Mutating a minibinder against a UspA domain-containing protein

The target, a UspA domain-containing protein from Pseudomonadota: MRKNYLVIIDESDELKNAIYFAAKRSAVNNADLIMLYVVRPAVNTEWASVGNLIEQEETSEGKKISRLWSAVVEEKFKIKPKIIIKMGDKVDEIIKFLKEDKTIRSLVLASSIENDNPGPIIKSLSKKMNDLPVPLVIIPGLISEKELDNLI

The starting binder, 72 residues long: NLLVKFSVKLNGKTEIIFIFRLPNEKELSKDDIAREALKFVKKFFPLSEEEKKDVLEQIKEYIKKYGVKVVN

In silico complex, binder last:
Amino acid sequence: MRKNYLVIIDESDELKNAIYFAAKRSAVNNADLIMLYVVRPAVNTEWASVGNLIEQEETSEGKKISRLWSAVVEEKFKIKPKIIIKMGDKVDEIIKFLKEDKTIRSLVLASSIENDNPGPIIKSLSKKMNDLPVPLVIIPGLISEKELDNLI
Amino acid sequence: NLLVKFSVKLNGKTEIIFIFRLPNEKELSKDDIAREALKFVKKFFPLSEEEKKDVLEQIKEYIKKYGVKVVN
Repeated sequence: MRKNYLVIIDESDELKNAIYFAAKRSAVNNADLIMLYVVRPAVNTEWASVGNLIEQEETSEGKKISRLWSAVVEEKFKIKPKIIIKMGDKVDEIIKFLKEDKTIRSLVLASSIENDNPGPIIKSLSKKMNDLPVPLVIIPGLISEKELDNLI
Repeated sequence: NLLVKFSVKLNGKTEIIFIFRLPNEKELSKDDIAREALKFVKKFFPLSEEEKKDVLEQIKEYIKKYGVKVVN
């Protein structure tokens, strides 16, 4: 049965809104929150050893960011998220993961804090919506902390 | 498949966007599509009966203004 929530970990300022919404839904529903970080492959480098170092650094950073958000979620919502690290094209890996993990009910994203800009994930997913196997819920990136607290 | 996108205002000002695919093996009216969309909103938000009516009307207005896409 589909009940779990997926969020995509990145460094955006709006990520908090998506995480908090999804974590609250997971806690209320006794469901899991899954945090996916997608590492970009190193491309167009003339040096293989430079490519390997770039990928290692991005993987390490992705793990650090994911663990920091997981700790925030554990403290605030008393659930322990599952952390998944993948490497590849971000949108392709998101869709692939959604197709592989049949427990996921919804993908939760936040819109960019820049006016009239949905953000790169939302833009890319709009081109592949036919392949999206679960609903997408988009939380505003530009809301006050009070509005976010009322939403969750 | 139909690609249904809409936004609703909750708590008087917070806009949430929903995007989902809806099978169209049966021909659905715009009102039918809006009712299916409300089912998805209810999965994420507890709504009073008055709020359900308000959200349904917002969805109907959105679909009337912007339509839906047929996708495959």

The site centers on target strand residues L136 to I139, which pair with the binder's second strand through backbone hydrogen bonds. Around them lie the target's Y5, F21, R25, R105, S106, M129, N130, P135, P140, E147 and L151. All structures and binding effects here are computed, not measured. Each design mutates the parent sequence, meaning the best binder so far, and is compared with it.

Design 1. Problem: Binder I19, in the second strand, rests against target M129 and L136 and makes a backbone hydrogen bond with L136. What does I19K do? Solution: The predicted effect is strongly negative, so the parent sequence stays. No reliable binding pose emerges, probably because a charge suits this nonpolar patch poorly.

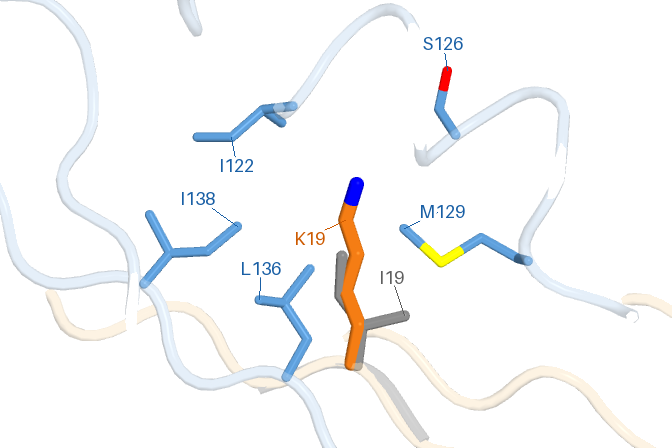
I19K laid onto the earlier pose near target M129 and L136, with the old side chain gray, the new one orange and target residues blue. Dashes in these pictures mark polar contacts in a single prediction; the discussion ignores those that don't recur across predictions.

Design 2. Problem: Binder K43, in the first helix, only grazes target Y5 and R105. How does K43D fare? Solution: It brings a large predicted gain and becomes the parent sequence. D43 forms a salt bridge with target R105, likely turning repulsion between positive charges into attraction.

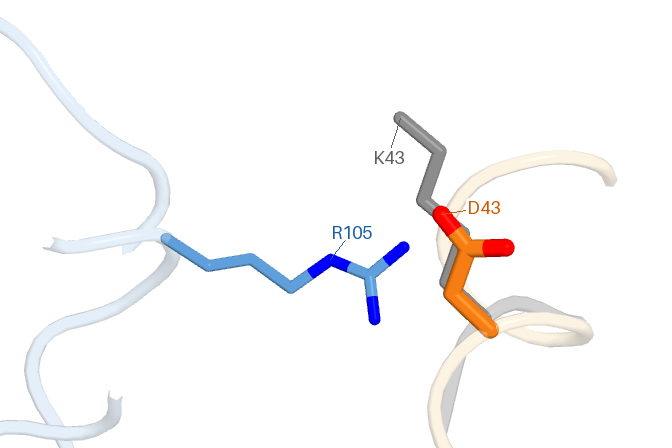
K43D beside target R105.

Design 3. Problem: Binder I17, in the second strand, meets target I138 through packing and a backbone hydrogen bond. What follows from I17V? Solution: It is predicted to be neutral and is not kept. Valine retains both interactions, suggesting that a smaller branched side chain suffices.

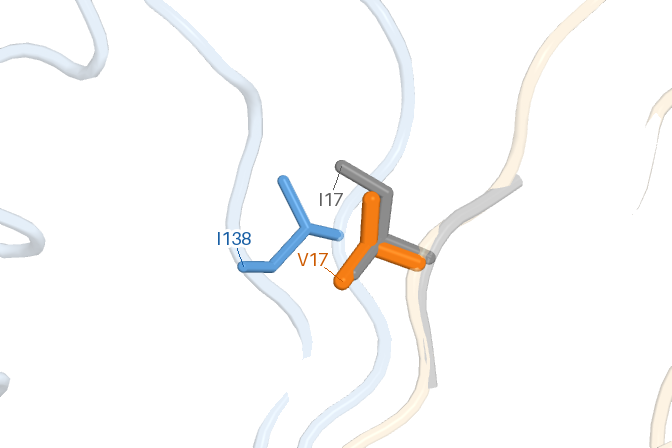
I17V beside target I138.

Design 4. Problem: Binder F40, in the first helix, lies against target P135 and V137. What does adding a hydroxyl through F40Y do? Solution: The design ranks about the same, and F40 stays. Y40 keeps only the P135 contact, while binder L10 replaces binder I16 against target L151. The retained ring probably does much the same job.

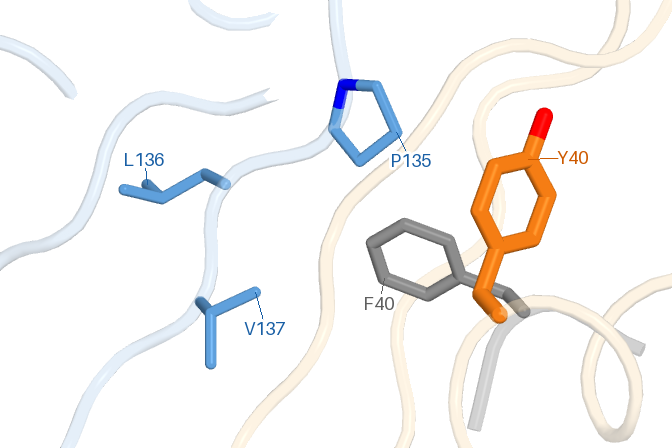
F40Y with target P135, L136 and V137.

Design 5. Problem: With D43 in place, binder I19 still contacts target M129 and L136. How does I19K fare in this background? Solution: It again ranks far worse and is dropped. No dependable pose is found, so the salt bridge apparently cannot offset a charge in the nonpolar patch.

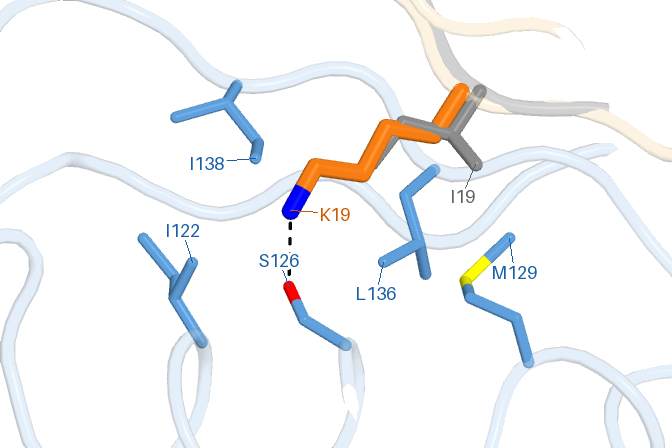
I19K with target M129, L136 and I138.

Design 6. Problem: Binder D43 pairs with target R105, and the binder's last residue, N72, brushes target N130. What do D43Q and N72L do together? Solution: They are expected to reduce affinity, and neither is kept. Q43 only skims target Y5, N29 and R105, L72 makes no lasting contact, and binder K13 loses its packing and salt bridge with target E147. Removing the charge at 43 is a likely cause, though the pair does not isolate it.

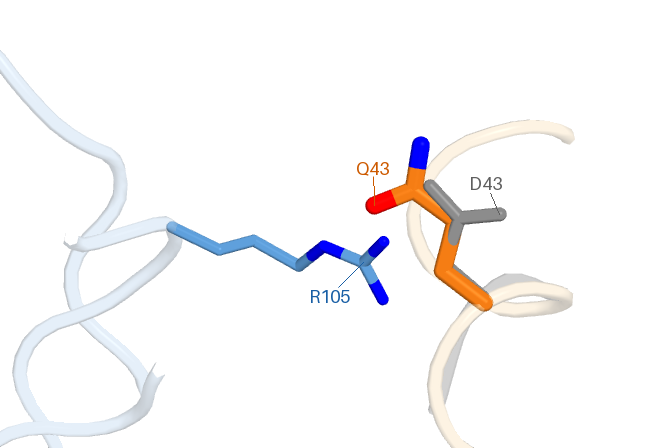
D43Q beside target R105.

Design 7. Problem: Binder L3, in the first strand, touches target M129, while binder K13, in the second, forms a salt bridge with target E147. What comes of L3Y with K13R? Solution: A large predicted loss leaves the parent sequence unchanged. Y3 still meets M129, but R13 hardly reaches E147, and binder F44 stops packing against target R25. Either larger side chain may fit poorly, and their effects cannot be separated.

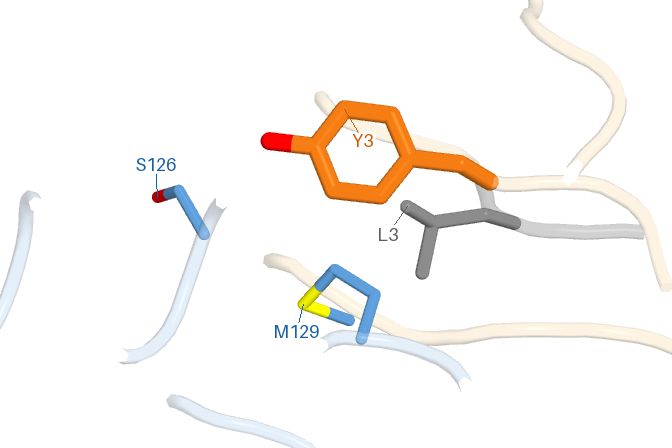
L3Y with target S126 and M129.

Design 8. Problem: In the binder's second strand, E15 lightly touches target I138 and P140, and I19 sits against target M129 and L136. How does E15V with I19Y rank? Solution: It ranks worse and is set aside. V15 reaches target I143 and L151, and Y19 adds target I138 to the existing contacts, while binder I16 loses L151. More contact need not mean a better fit, and either mutation could be responsible.

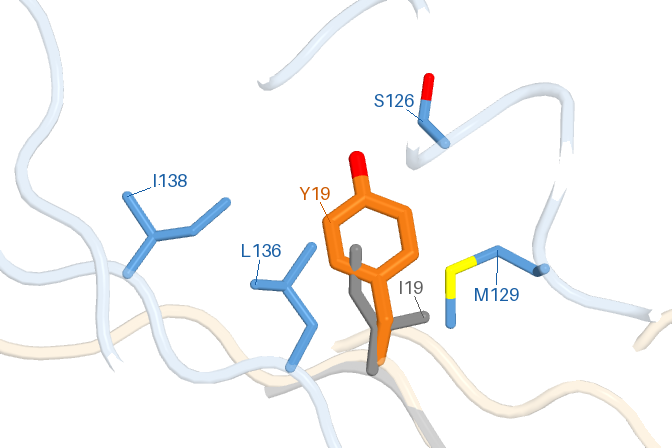
I19Y with target M129, L136 and I138.

Design 9. Problem: Binder F18, in the second strand, leans on target V137. What is the effect of F18L? Solution: Predicted affinity is about unchanged, and F18 stays. Leucine still covers V137, although binder F44 no longer packs against target R25. An aromatic ring seems unnecessary at 18.

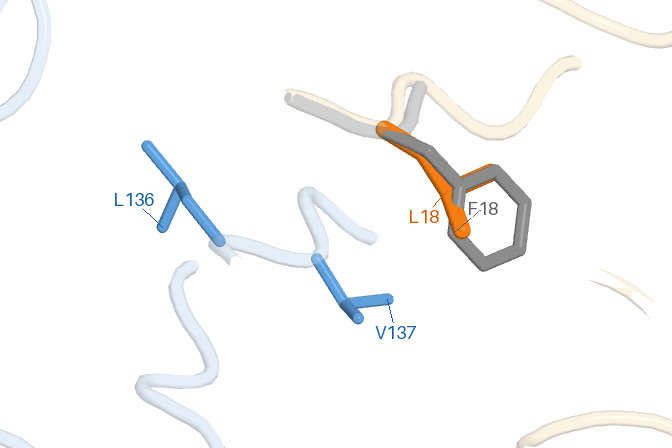
F18L with target L136 and V137.

Design 10. Problem: Binder I17 pairs with target I138. Binder F44, in the first helix, contacts target Y5, F21, R25, S106 and V137, and its backbone hydrogen-bonds to R25. What do I17T and F44N do? Solution: The pair is predicted to be strongly deleterious and is discarded. The complex cannot be modelled with confidence. Both mutations put polar groups at largely nonpolar contacts, a plausible cost that cannot be assigned to either alone.

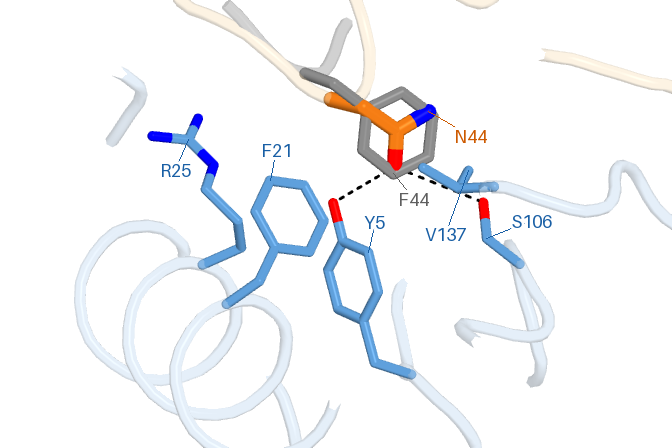
F44N with target Y5, F21, R25, S106 and V137.

Design 11. Problem: Binder E15 makes only glancing contact with target I138 and P140. How does E15Y fare? Solution: It ranks far worse, so E15 stays. No trustworthy pose results, and the slight original contacts do not explain why.

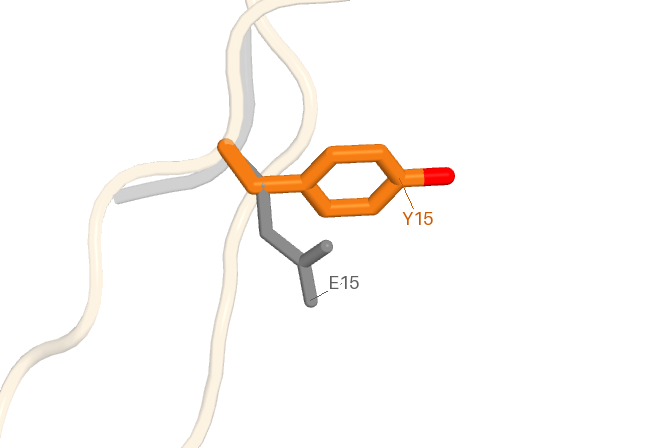
E15Y, with no target residue close enough to be drawn.

Design 12. Problem: Binder N72, at the chain's end, just reaches target N130. What does N72H change? Solution: The predicted effect is neutral, and the mutation is not carried forward. H72 has no stable target contact. The salt bridge from binder K13 to target E147 and the packing of binder F44 against target R25 both disappear, suggesting that neither is essential.

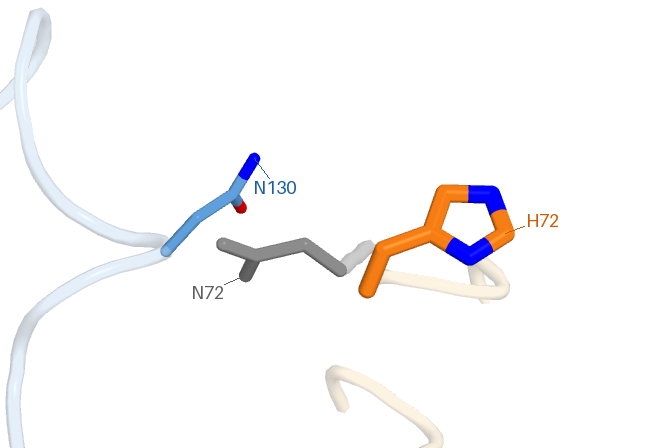
N72H beside target N130.

Design 13. Problem: Binder F18 covers target V137 where the strands pair. What follows from F18D? Solution: It is expected to reduce affinity sharply and is rejected. No convincing pose remains. Since leucine is tolerated, this position probably needs a nonpolar side chain, whereas aspartate is charged and also a poor strand former.

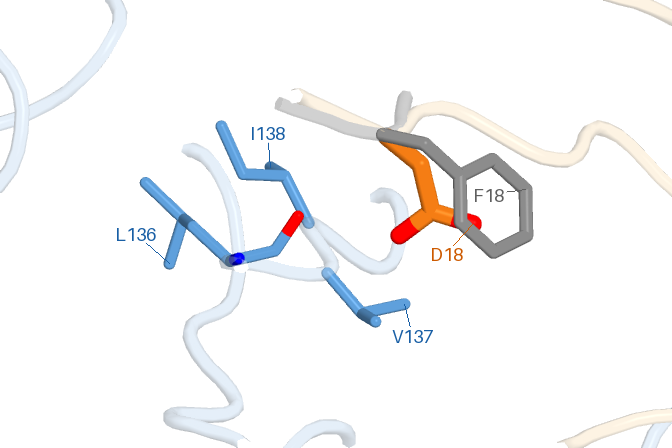
F18D laid onto the earlier pose, with target L136, V137 and I138.

Design 14. Problem: Binder N1, opening the first strand, has no persistent target contact, while binder F44 touches target Y5, F21, R25, S106 and V137. What comes of N1S with F44L? Solution: The predicted effect is positive, and this design becomes the parent sequence. S1 stays off the target, and L44 keeps only Y5 and V137. Leucine may fit more comfortably despite touching less, but a contribution from N1S cannot be excluded.

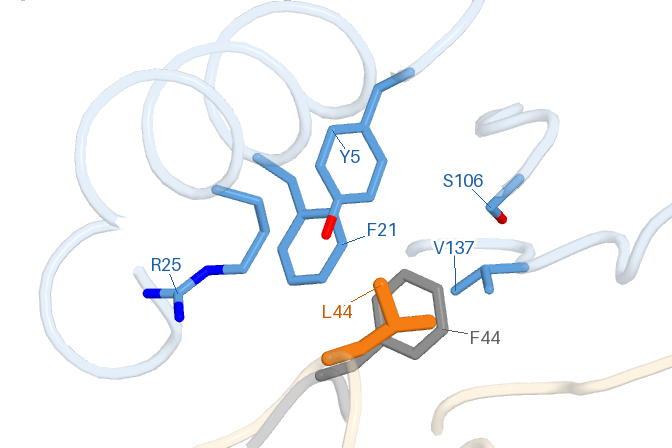
F44L with target Y5, F21, R25, S106 and V137.

Design 15. Problem: Binder I16, in the second strand, nestles against target I139, P140 and L151. How does I16V rank? Solution: It ranks about level with the parent sequence, which stays. V16 retains only L151, while binder N11 gains a hydrogen bond to the backbone of target N150, perhaps offsetting the lost packing.

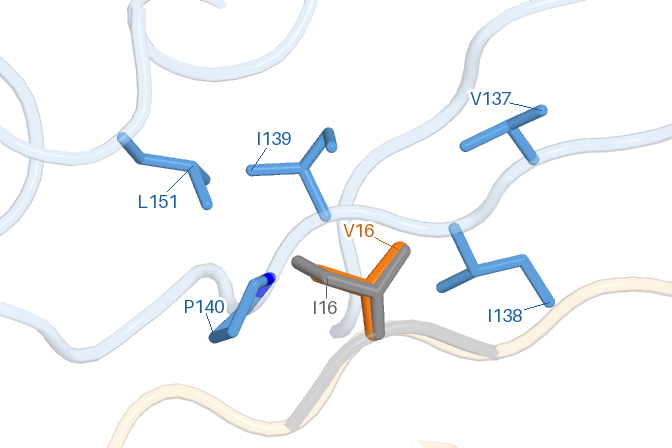
I16V with target I139, P140 and L151.

Design 16. Problem: Binder L44 contacts target Y5 and V137, and binder F45, in the following loop, contacts target F21 and L151. What do L44N and F45L do? Solution: The predicted loss is large, and neither is kept. The pose shifts, with N44 hydrogen-bonding to target S106 and L45 keeping only F21. Binder I16 loses target P140, and binder D43 loses its packing and salt bridge with target R105. Together the mutations probably weaken a nonpolar anchor.

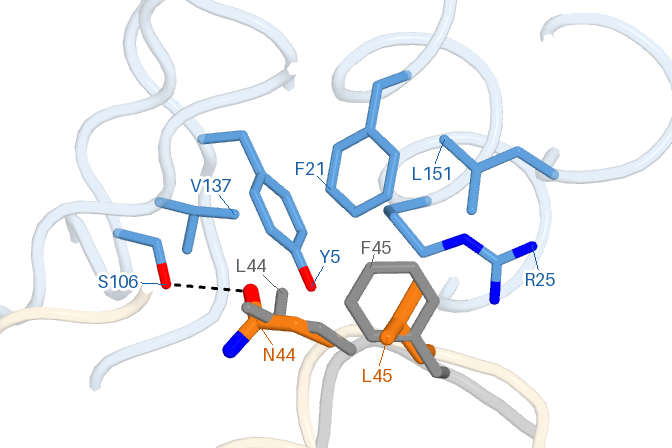
L44N and F45L with target Y5, F21, S106, V137 and L151.

Design 17. Problem: Binder I19 lies against target M129 and L136. What does I19L, a swap between isomers, do? Solution: It ranks far worse, and I19 stays. L19 keeps the same packing partners and backbone hydrogen bond, and binder P46 gains contact with target I152, so the contacts do not explain the loss. Isoleucine's particular shape, branched close to the backbone and well suited to strands, may matter.

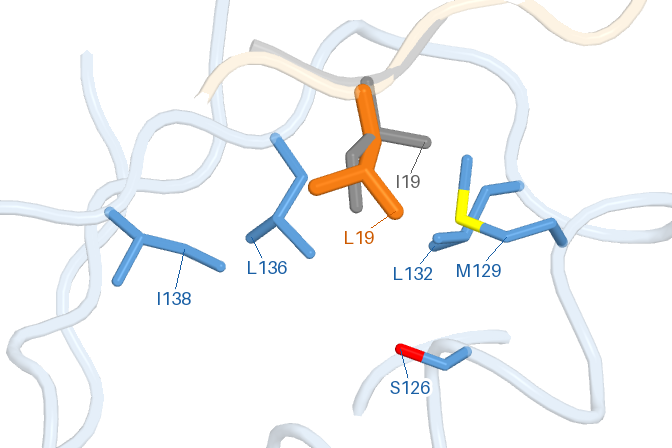
I19L with target M129, L132, L136 and I138.

The best overall is design 14, which carries N1S, K43D and F44L, ranks far better than the starting binder and has a confidently predicted interface.

Its sequence: SLLVKFSVKLNGKTEIIFIFRLPNEKELSKDDIAREALKFVKDLFPLSEEEKKDVLEQIKEYIKKYGVKVVN

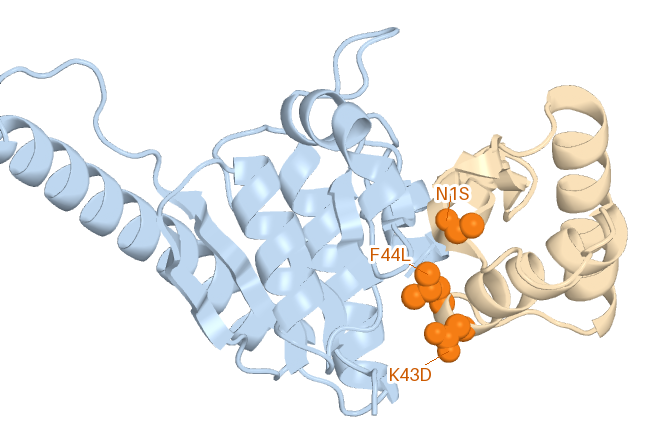
The final complex, with the target pale blue, the binder pale orange and side chains that differ from the start as orange spheres.

The predictions favor a binder strand whose positions 17 and 19 hydrogen-bond to the backbone of target I138 and L136, with nonpolar side chains from 16 to 20. Position 19 prefers isoleucine over every alternative tried, whereas valine is tolerated at 16 or 17 and leucine at 18. In and just after the binder's first helix, they favor aspartate at 43 opposite target R105, the clearest single gain, and nonpolar residues at 44 and 45 against target Y5, V137, F21 and L151. Either phenylalanine or tyrosine serves at 40.

The predictions argue against aspartate at binder position 18, lysine or leucine at 19, and tyrosine at 15. Asparagine at 44 also looks unfavorable, though it appears only alongside other mutations, and the pairs L3Y with K13R and E15V with I19Y are best avoided.